# Minibinder variants against a Sporosarcina CheW-like domain-containing protein

Target, a CheW-like domain-containing protein from Sporosarcina: MNLSEKEVAGQNIFEFVEFRVGANHFGIRISQVREIIEPLPVTVIPHAPNFVKGIIQLRGDVLPLIDLKSIVGQAELENEMDNKYIVVEFGQMTAALEVSDVMQIDRINELDIESANDLYVADELPVSGVIKRSNEMILLVDFEEMIQGRFYE

Starting minibinder: MRRRRRRRRLIERLIEARRFMLDMFLLFVNSLGHGSEKKRKRVLKEFELFMGSFLDFIKRVLPDDDDDGRRVAEELRRLLKRFLRKLRRRR

This is the structural model for those sequences.
Amino acid sequence: MNLSEKEVAGQNIFEFVEFRVGANHFGIRISQVREIIEPLPVTVIPHAPNFVKGIIQLRGDVLPLIDLKSIVGQAELENEMDNKYIVVEFGQMTAALEVSDVMQIDRINELDIESANDLYVADELPVSGVIKRSNEMILLVDFEEMIQGRFYE
Amino acid sequence: MRRRRRRRRLIERLIEARRFMLDMFLLFVNSLGHGSEKKRKRVLKEFELFMGSFLDFIKRVLPDDDDDGRRVAEELRRLLKRFLRKLRRRR
Repeated sequence: MNLSEKEVAGQNIFEFVEFRVGANHFGIRISQVREIIEPLPVTVIPHAPNFVKGIIQLRGDVLPLIDLKSIVGQAELENEMDNKYIVVEFGQMTAALEVSDVMQIDRINELDIESANDLYVADELPVSGVIKRSNEMILLVDFEEMIQGRFYE
Repeated sequence: MRRRRRRRRLIERLIEARRFMLDMFLLFVNSLGHGSEKKRKRVLKEFELFMGSFLDFIKRVLPDDDDDGRRVAEELRRLLKRFLRKLRRRR
């Protein structure tokens, strides 16, 4: 049936934001990204979870700032001055992810995304897929699953 | 009459504050909660302490020029107490 081939072709384009945390390259589906911003003042609130750096205020909204370096095991910082914040929305949650750098918005055929069954970065961050490029590997991450999955650790 | 717009803004602030509370609860459970009932009690205690500090922050930083911030904090404290009571019972 040619409809299956057309559906694959029409649904084969995966758009993502490539970003870096330390030496690692990651990707997140662009539909989950609300905006990319320069760092904002961070208010540290006592008793927050260790991967929550604090809160930021963005246009009147209060968002938790999530420290991805601590989640992926790159806690020793080589450069904390050039960070970016990726504001993400998934489900009902809105949060800011602190990353080392934002590389680009890119496209790939979904058929070129390798499956990543039970693959985790530092045993914490579930990988939904792997994109291999000539000199690098991009790990597609599912932050909704990461947050919900940690309930069972 | 400007009352309708003010009430709409207050309701929106309450909805956003409640959403943030639930988001932080999920992050707390994700960070600490697994396994034993003792860990669950610790997670709830730490979350309660966090929310107390957060509510103090809301009173000080959000609107001095507007009693809505204080009203939001008080209403959220009420919701937090009910929320924690239900979770403690569900053991």

All structures and binding outcomes here were computed, and none was tested experimentally.

## 1. F54R

F54R was predicted to weaken binding relative to the starting design, which remained the current lead. Phe54, on the binder's second helix, had rested against target Ile55 and Val62. With arginine there, the complex could not be modelled reliably, probably because a charged group is costly to bury against aliphatic side chains.

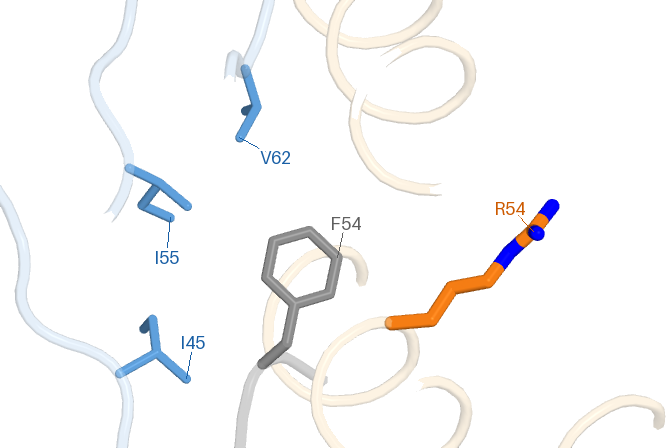
F54R laid onto the earlier pose near target Ile45, Ile55 and Val62, with the old side chain gray, the new one orange and target residues blue, as in every close-up. The close-ups each come from a single predicted structure, whose polar contacts are dashed; the text goes by what most predictions agree on, which may be fewer bonds.

## 2. G33R

Weaker binding was predicted for G33R, and it was not kept. Gly33, in the binder's first helix, had only grazed target Arg150, and the variant had no dependable docked arrangement. Crowding or repulsion between the two arginines may have been responsible in this setting.

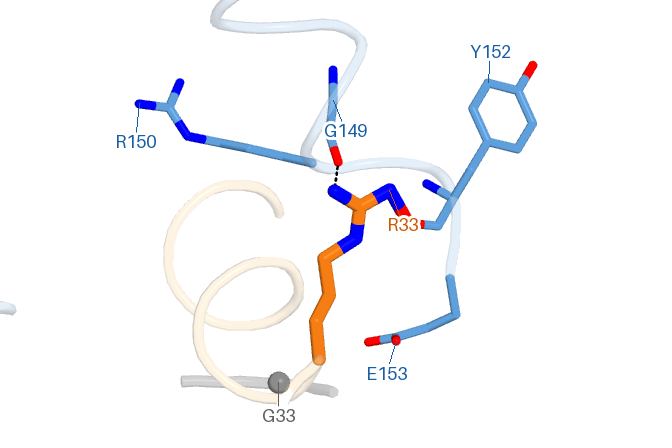
G33R with target Gly149, Arg150, Tyr152 and Glu153.

## 3. R19E

R19E was predicted to weaken binding and was set aside. Arg19, in the binder's first helix, had made only glancing contact with target Gln92, yet reversing its charge left the binder's placement uncertain. So faint a contact did not explain the result.

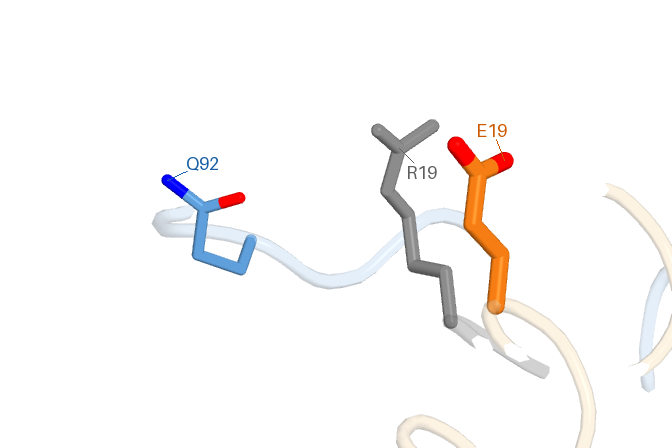
R19E beside target Gln92.

## 4. F28L

The prediction for F28L was weaker binding, so the starting design stayed in place. Phe28, in the binder's first helix, had covered target His47, Ala48 and Pro49, whereas the leucine variant gave no trustworthy complex. Leucine is also hydrophobic, which suggested that this proline-containing loop preferred a broad, flat ring.

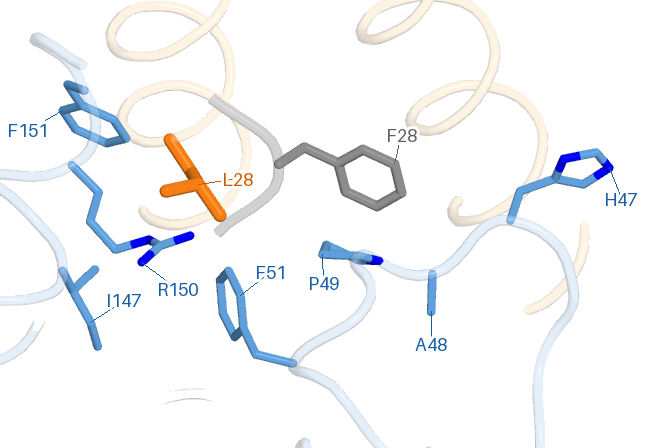
F28L laid onto the earlier pose, with target residues including His47, Ala48, Pro49 and Phe51.

## 5. H34R

H34R was predicted to strengthen binding greatly and became the current lead. His34, in the loop after the binder's first helix, had leaned on target Glu153, but the arginine found no consistent partner. Elsewhere, binder Arg8 formed a salt bridge with target Asp61, and binder Ser31 left target Pro49. The benefit may have been indirect, since contacts at position 34 did not account for it.

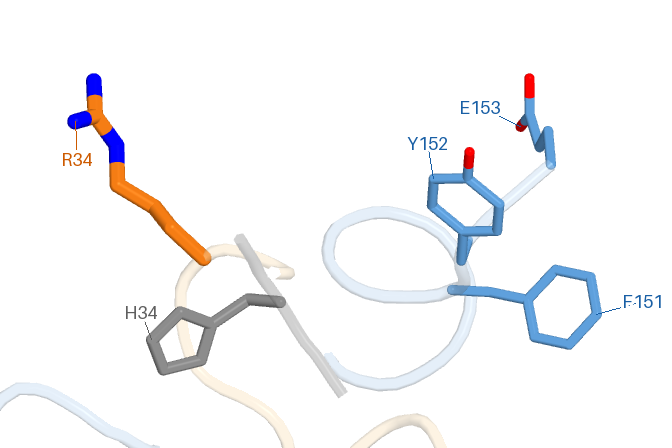
H34R near target Phe151, Tyr152 and Glu153.

## 6. D23T/F28Y/N30F

D23T/F28Y/N30F, all in the binder's first helix, was predicted to strengthen binding and took over as the current lead. Thr23 preserved the aspartate's contact with target Met93 and its hydrogen bond to the Thr94 backbone. Tyr28 kept only target Pro49 from the loop that phenylalanine had covered. Asn30 had hydrogen-bonded to target Met146 and Arg150 and lain against Ile147; Phe30 instead nestled against Asp123, Glu124, Leu125, Pro126 and Met146.

The binder shifted as well. Its Arg19 replaced Arg8 as the salt-bridge partner of target Asp61, its Glu16 pressed against Asp61, and its Leu27 left target Pro64 and Met93. Burial of the new ring at position 30 plausibly helped, but no substitution could be credited individually.

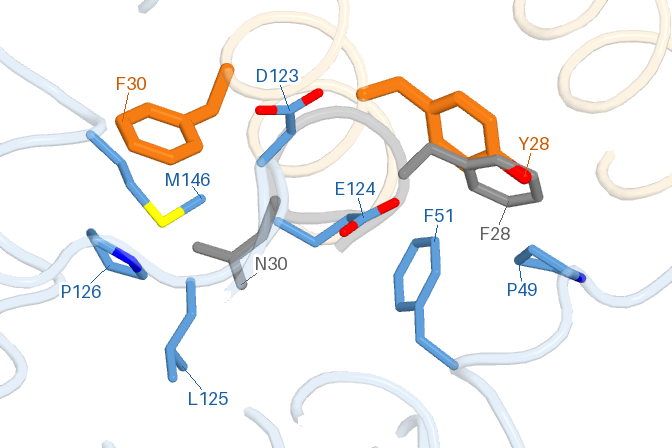
N30F and F28Y, with the old binder laid onto the new pose, near target Pro49, Phe51, Asp123 to Pro126 and Met146.

## 7. F20Y

F20Y was predicted to weaken binding sharply and was dropped. Phe20, in the binder's first helix, had sat against target Ile55, Val62, Leu63 and Pro64. Adding just a hydroxyl left no convincing model of the complex, suggesting that this nonpolar patch offered it neither room nor a hydrogen-bond partner.

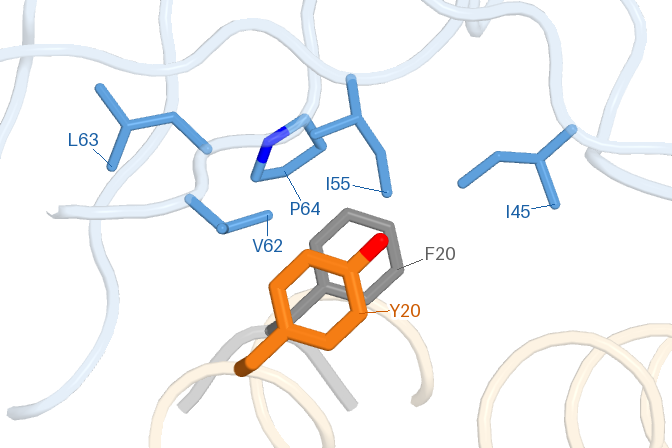
F20Y among target Ile45, Ile55, Val62, Leu63 and Pro64.

## 8. E16A

Stronger binding was predicted for E16A, which became the current lead. Glu16, in the binder's first helix, had lain against target Gly60 and Asp61, bringing two negative charges together. Alanine only brushed Gly60, Asp61 and Val62, and binder Arg19 stopped nestling against target Thr94. Relief from repulsion apparently outweighed the lost contact.

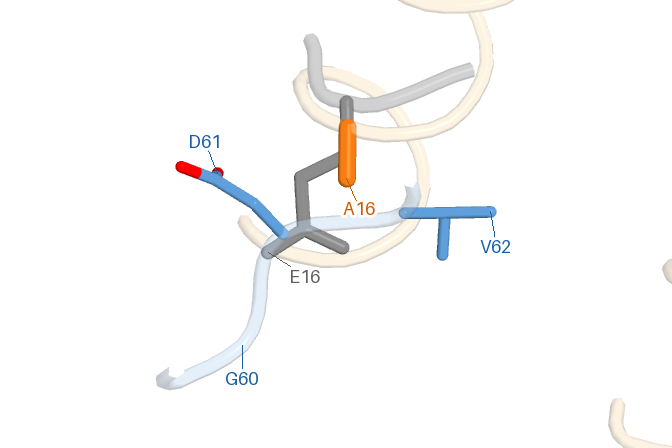
E16A beside target Gly60, Asp61 and Val62.

## 9. E46L

E46L was predicted to weaken binding, leaving the current lead unchanged. Glu46, in the binder's second helix, had rested on target Pro49, while leucine merely skimmed His47. The binder moved, gaining contacts with target Pro64, Ile66 and Ile147 but losing those of its Leu22 with Met93, Met24 with Val52 and Leu27 with Met146. Glutamate may have helped hold the helices in a favorable position.

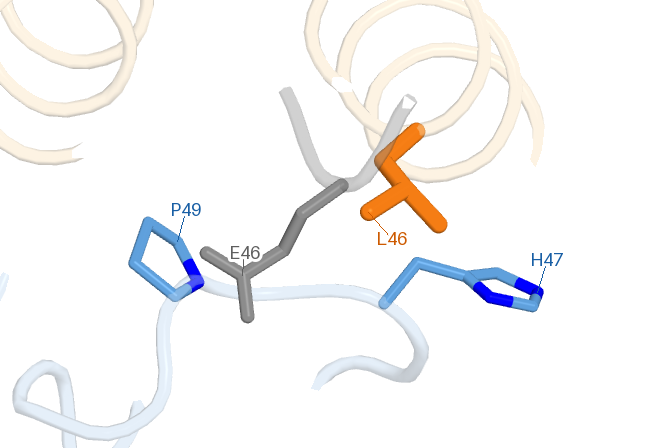
E46L near target His47 and Pro49.

## 10. T23G

A large loss of binding strength was predicted for T23G, and threonine was retained. Binder Thr23 had contacted target Met93 and hydrogen-bonded to the Thr94 backbone; glycine lost the bond and scarcely reached Met93. Binder Leu22 and Leu26 also left Met93, although Leu27 moved there from Met146. The site seemed to need a hydrogen-bonding side chain, as both aspartate and threonine had provided, and glycine may also have loosened the helix.

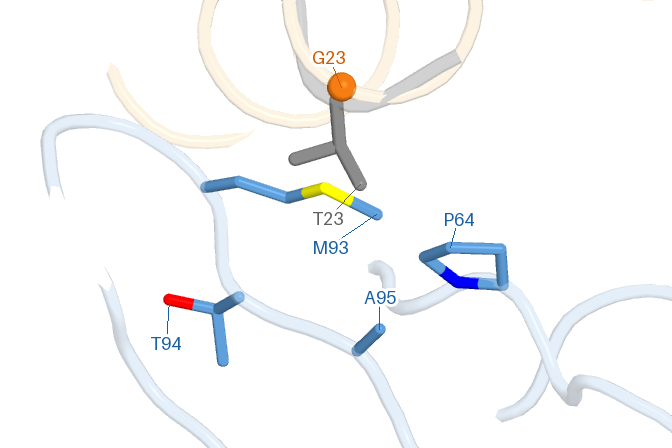
T23G with target Pro64, Met93, Thr94 and Ala95.

## 11. G33R

G33R, this time made in the current lead, was predicted to strengthen binding and was carried forward. Binder Gly33 had no regular partner, whereas arginine hydrogen-bonded to the backbone of target Asp123. Binder Arg19 also gained a salt bridge with target Glu89. The contrast with variant 2 probably reflected the intervening changes, after which position 33 faced an acidic loop rather than target Arg150.

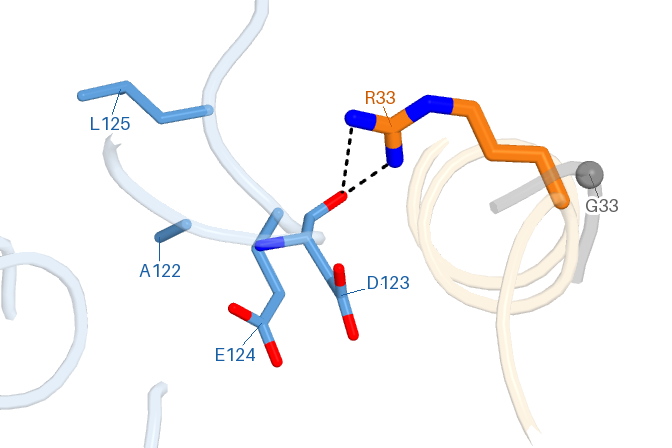
G33R beside target Ala122, Asp123, Glu124 and Leu125.

## 12. L26A/K45E/E46N

L26A/K45E/E46N was predicted to weaken binding substantially and was not adopted. In the binder's first helix, Ala26 kept leucine's contact with target Met93 and added Phe151. In the second, neither lysine nor glutamate at 45 engaged the target consistently, and Asn46 met target His47 instead of Pro49. Despite new contacts with target Pro64, binder Met24 lost Val52, Leu27 lost Met146 and Phe30 lost Asp123. This variant alone could not show which substitution was responsible.

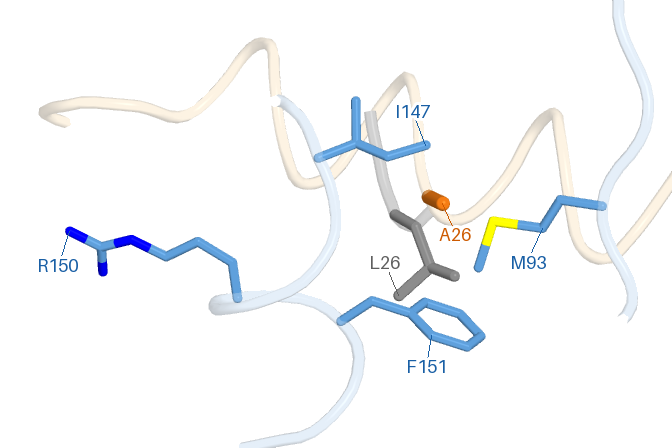
L26A with target Met93, Ile147, Arg150 and Phe151.

## 13. L26A/S31D/E46N

Much weaker binding was predicted for L26A/S31D/E46N, so the current lead stood. Binder Ala26 touched target Met93 and Ile147, and Asn46 again exchanged Pro49 for His47. Ser31, in the binder's first helix, had grazed target Asp123 and Glu124, but Asp31 lay against Pro49 and Phe51. The binder shifted, gaining contacts with target Ile45 and Pro64 while its Arg19 lost Glu89, Met24 lost Val52 and Leu27 lost Met146. Repulsion from the acidic loop may have contributed, though S31D was not tested alone.

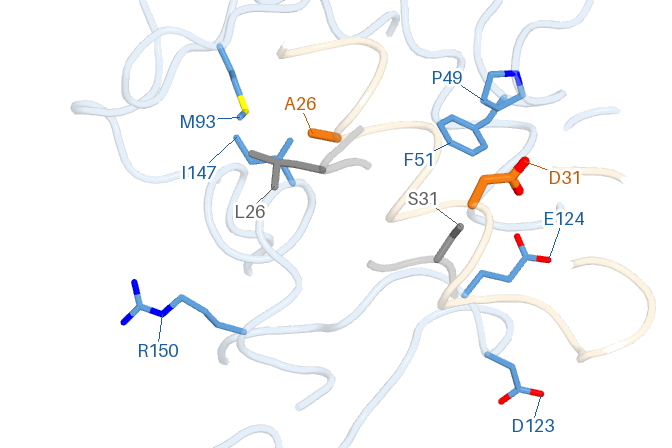
L26A and S31D with target residues including Pro49, Phe51, Met93, Asp123 and Glu124.

## 14. E46N

E46N alone was predicted to weaken binding markedly and was discarded. Binder Asn46 contacted target His47 in place of Pro49, while binder Leu27 lost Met146 and Phe30 lost Asp123 and Pro126. This substitution could therefore have sufficed to explain variants 12 and 13. Asparagine and leucine are both shorter than glutamate and uncharged, so length, charge or both may have mattered.

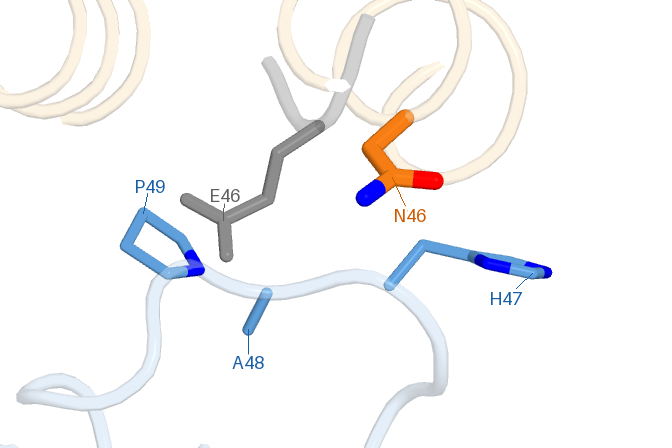
E46N beside target His47, Ala48 and Pro49.

## 15. K41R/E46N/L49K

K41R/E46N/L49K, all in the binder's second helix, was predicted to weaken binding greatly and was not kept. Position 41 had no lasting target contact before or after, and Lys49 lay against target His47 as leucine had. Asn46 left Pro49 and only just reached His47. Binder Leu27 and Phe30 lost the same contacts as with E46N alone, making that substitution the likely cause.

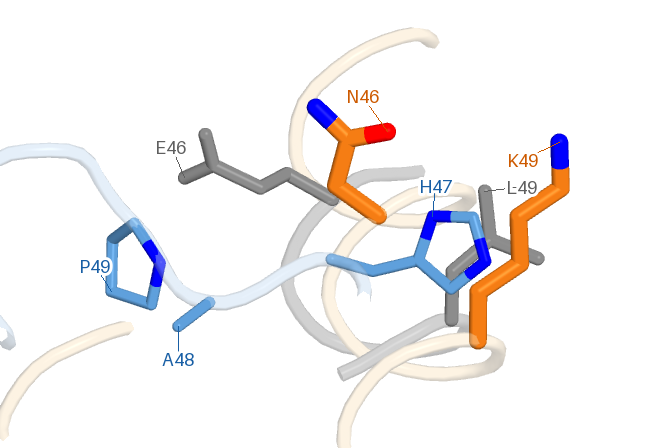
L49K and E46N near target His47, Ala48 and Pro49.

## 16. L26A

L26A alone was predicted to leave binding about the same, and the current lead kept its leucine. Binder Ala26 still touched target Met93. Binder Arg19 lost its salt bridge with target Glu89 but also moved away from the like-charged target Arg34, changes that may have offset each other. Leucine's extra bulk appeared dispensable, again pointing to E46N in variants 12 and 13.

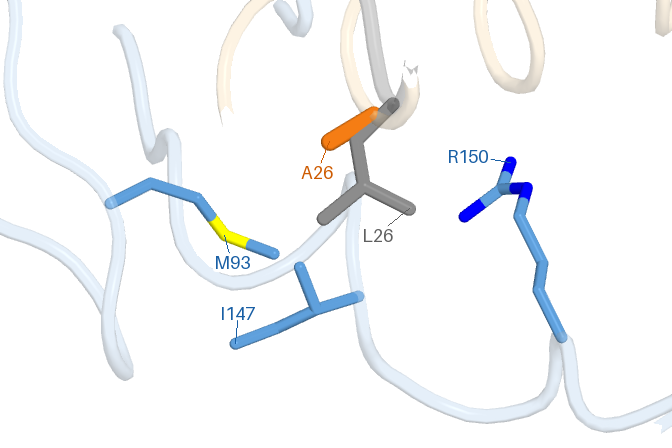
L26A with target Met93, Ile147 and Arg150.

## 17. R33Y

For R33Y the prediction was weaker binding, and arginine stayed. Binder Arg33 had hydrogen-bonded to the target Asp123 backbone, but tyrosine found no stable partner, and the bridge from binder Arg19 to target Glu89 disappeared. Like glycine, tyrosine lacks the long, positively charged side chain that seemed to suit this acidic loop.

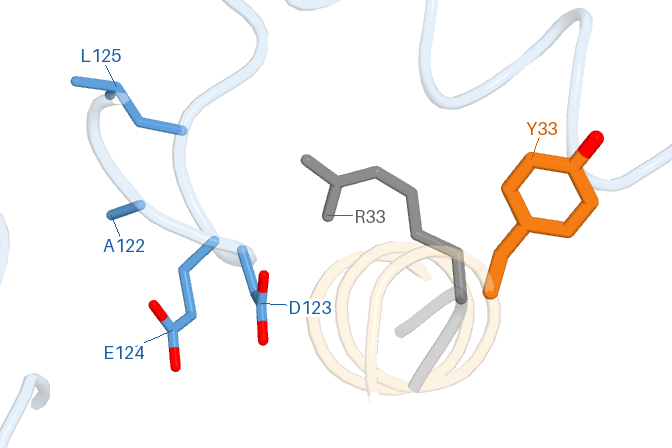
R33Y beside target Ala122, Asp123, Glu124 and Leu125.

## The final design and what the target favored

Variant 11 was the best overall, carrying E16A/D23T/F28Y/N30F/G33R/H34R. Its interface was modelled with confidence, and it was predicted to bind far more strongly than the starting design.

Final sequence: MRRRRRRRRLIERLIAARRFMLTMFLLYVFSLRRGSEKKRKRVLKEFELFMGSFLDFIKRVLPDDDDDGRRVAEELRRLLKRFLRKLRRRR

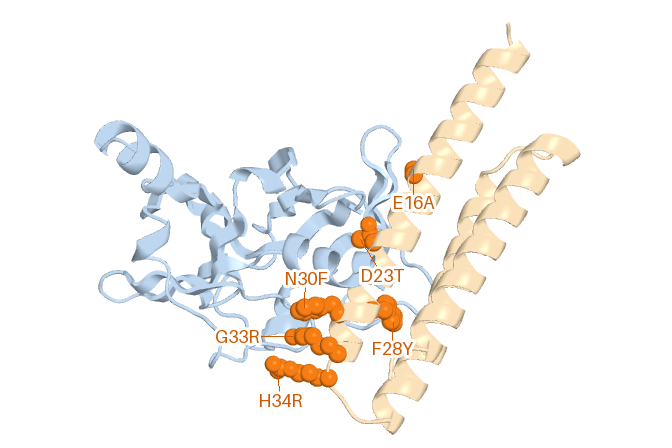
The whole final complex, with the target pale blue, the binder pale orange and side chains that differ from the start shown as orange spheres.

The predictions favored a nonpolar center, with binder Phe20 and Phe54 on the target surface around Ile55, Val62 and Pro64. Binder Met24, Phe50 and Phe57 extended this coverage, though they were never varied. Target Pro49 was best met by an aromatic ring at binder position 28 and glutamate at 46. Position 23 called for a side chain able to touch target Met93 and hydrogen-bond to the Thr94 backbone, while position 26 accepted leucine or alanine.

Around that center, the models favored alanine over glutamate at binder position 16, next to target Asp61, and arginine at 19, which ended up paired with target Glu89. The target's Asp123 to Pro126 loop was met by binder Phe30, which arrived with other substitutions, and by Arg33, which helped only in the later background. Arginine was also strongly preferred to histidine at binder position 34, for reasons that remained unclear.

In the binder, the predictions argued against a charge at 54, a hydroxyl on the ring at 20, glutamate at 16 or 19, glycine at 23, leucine at 28, tyrosine at 33, and leucine or especially asparagine at 46.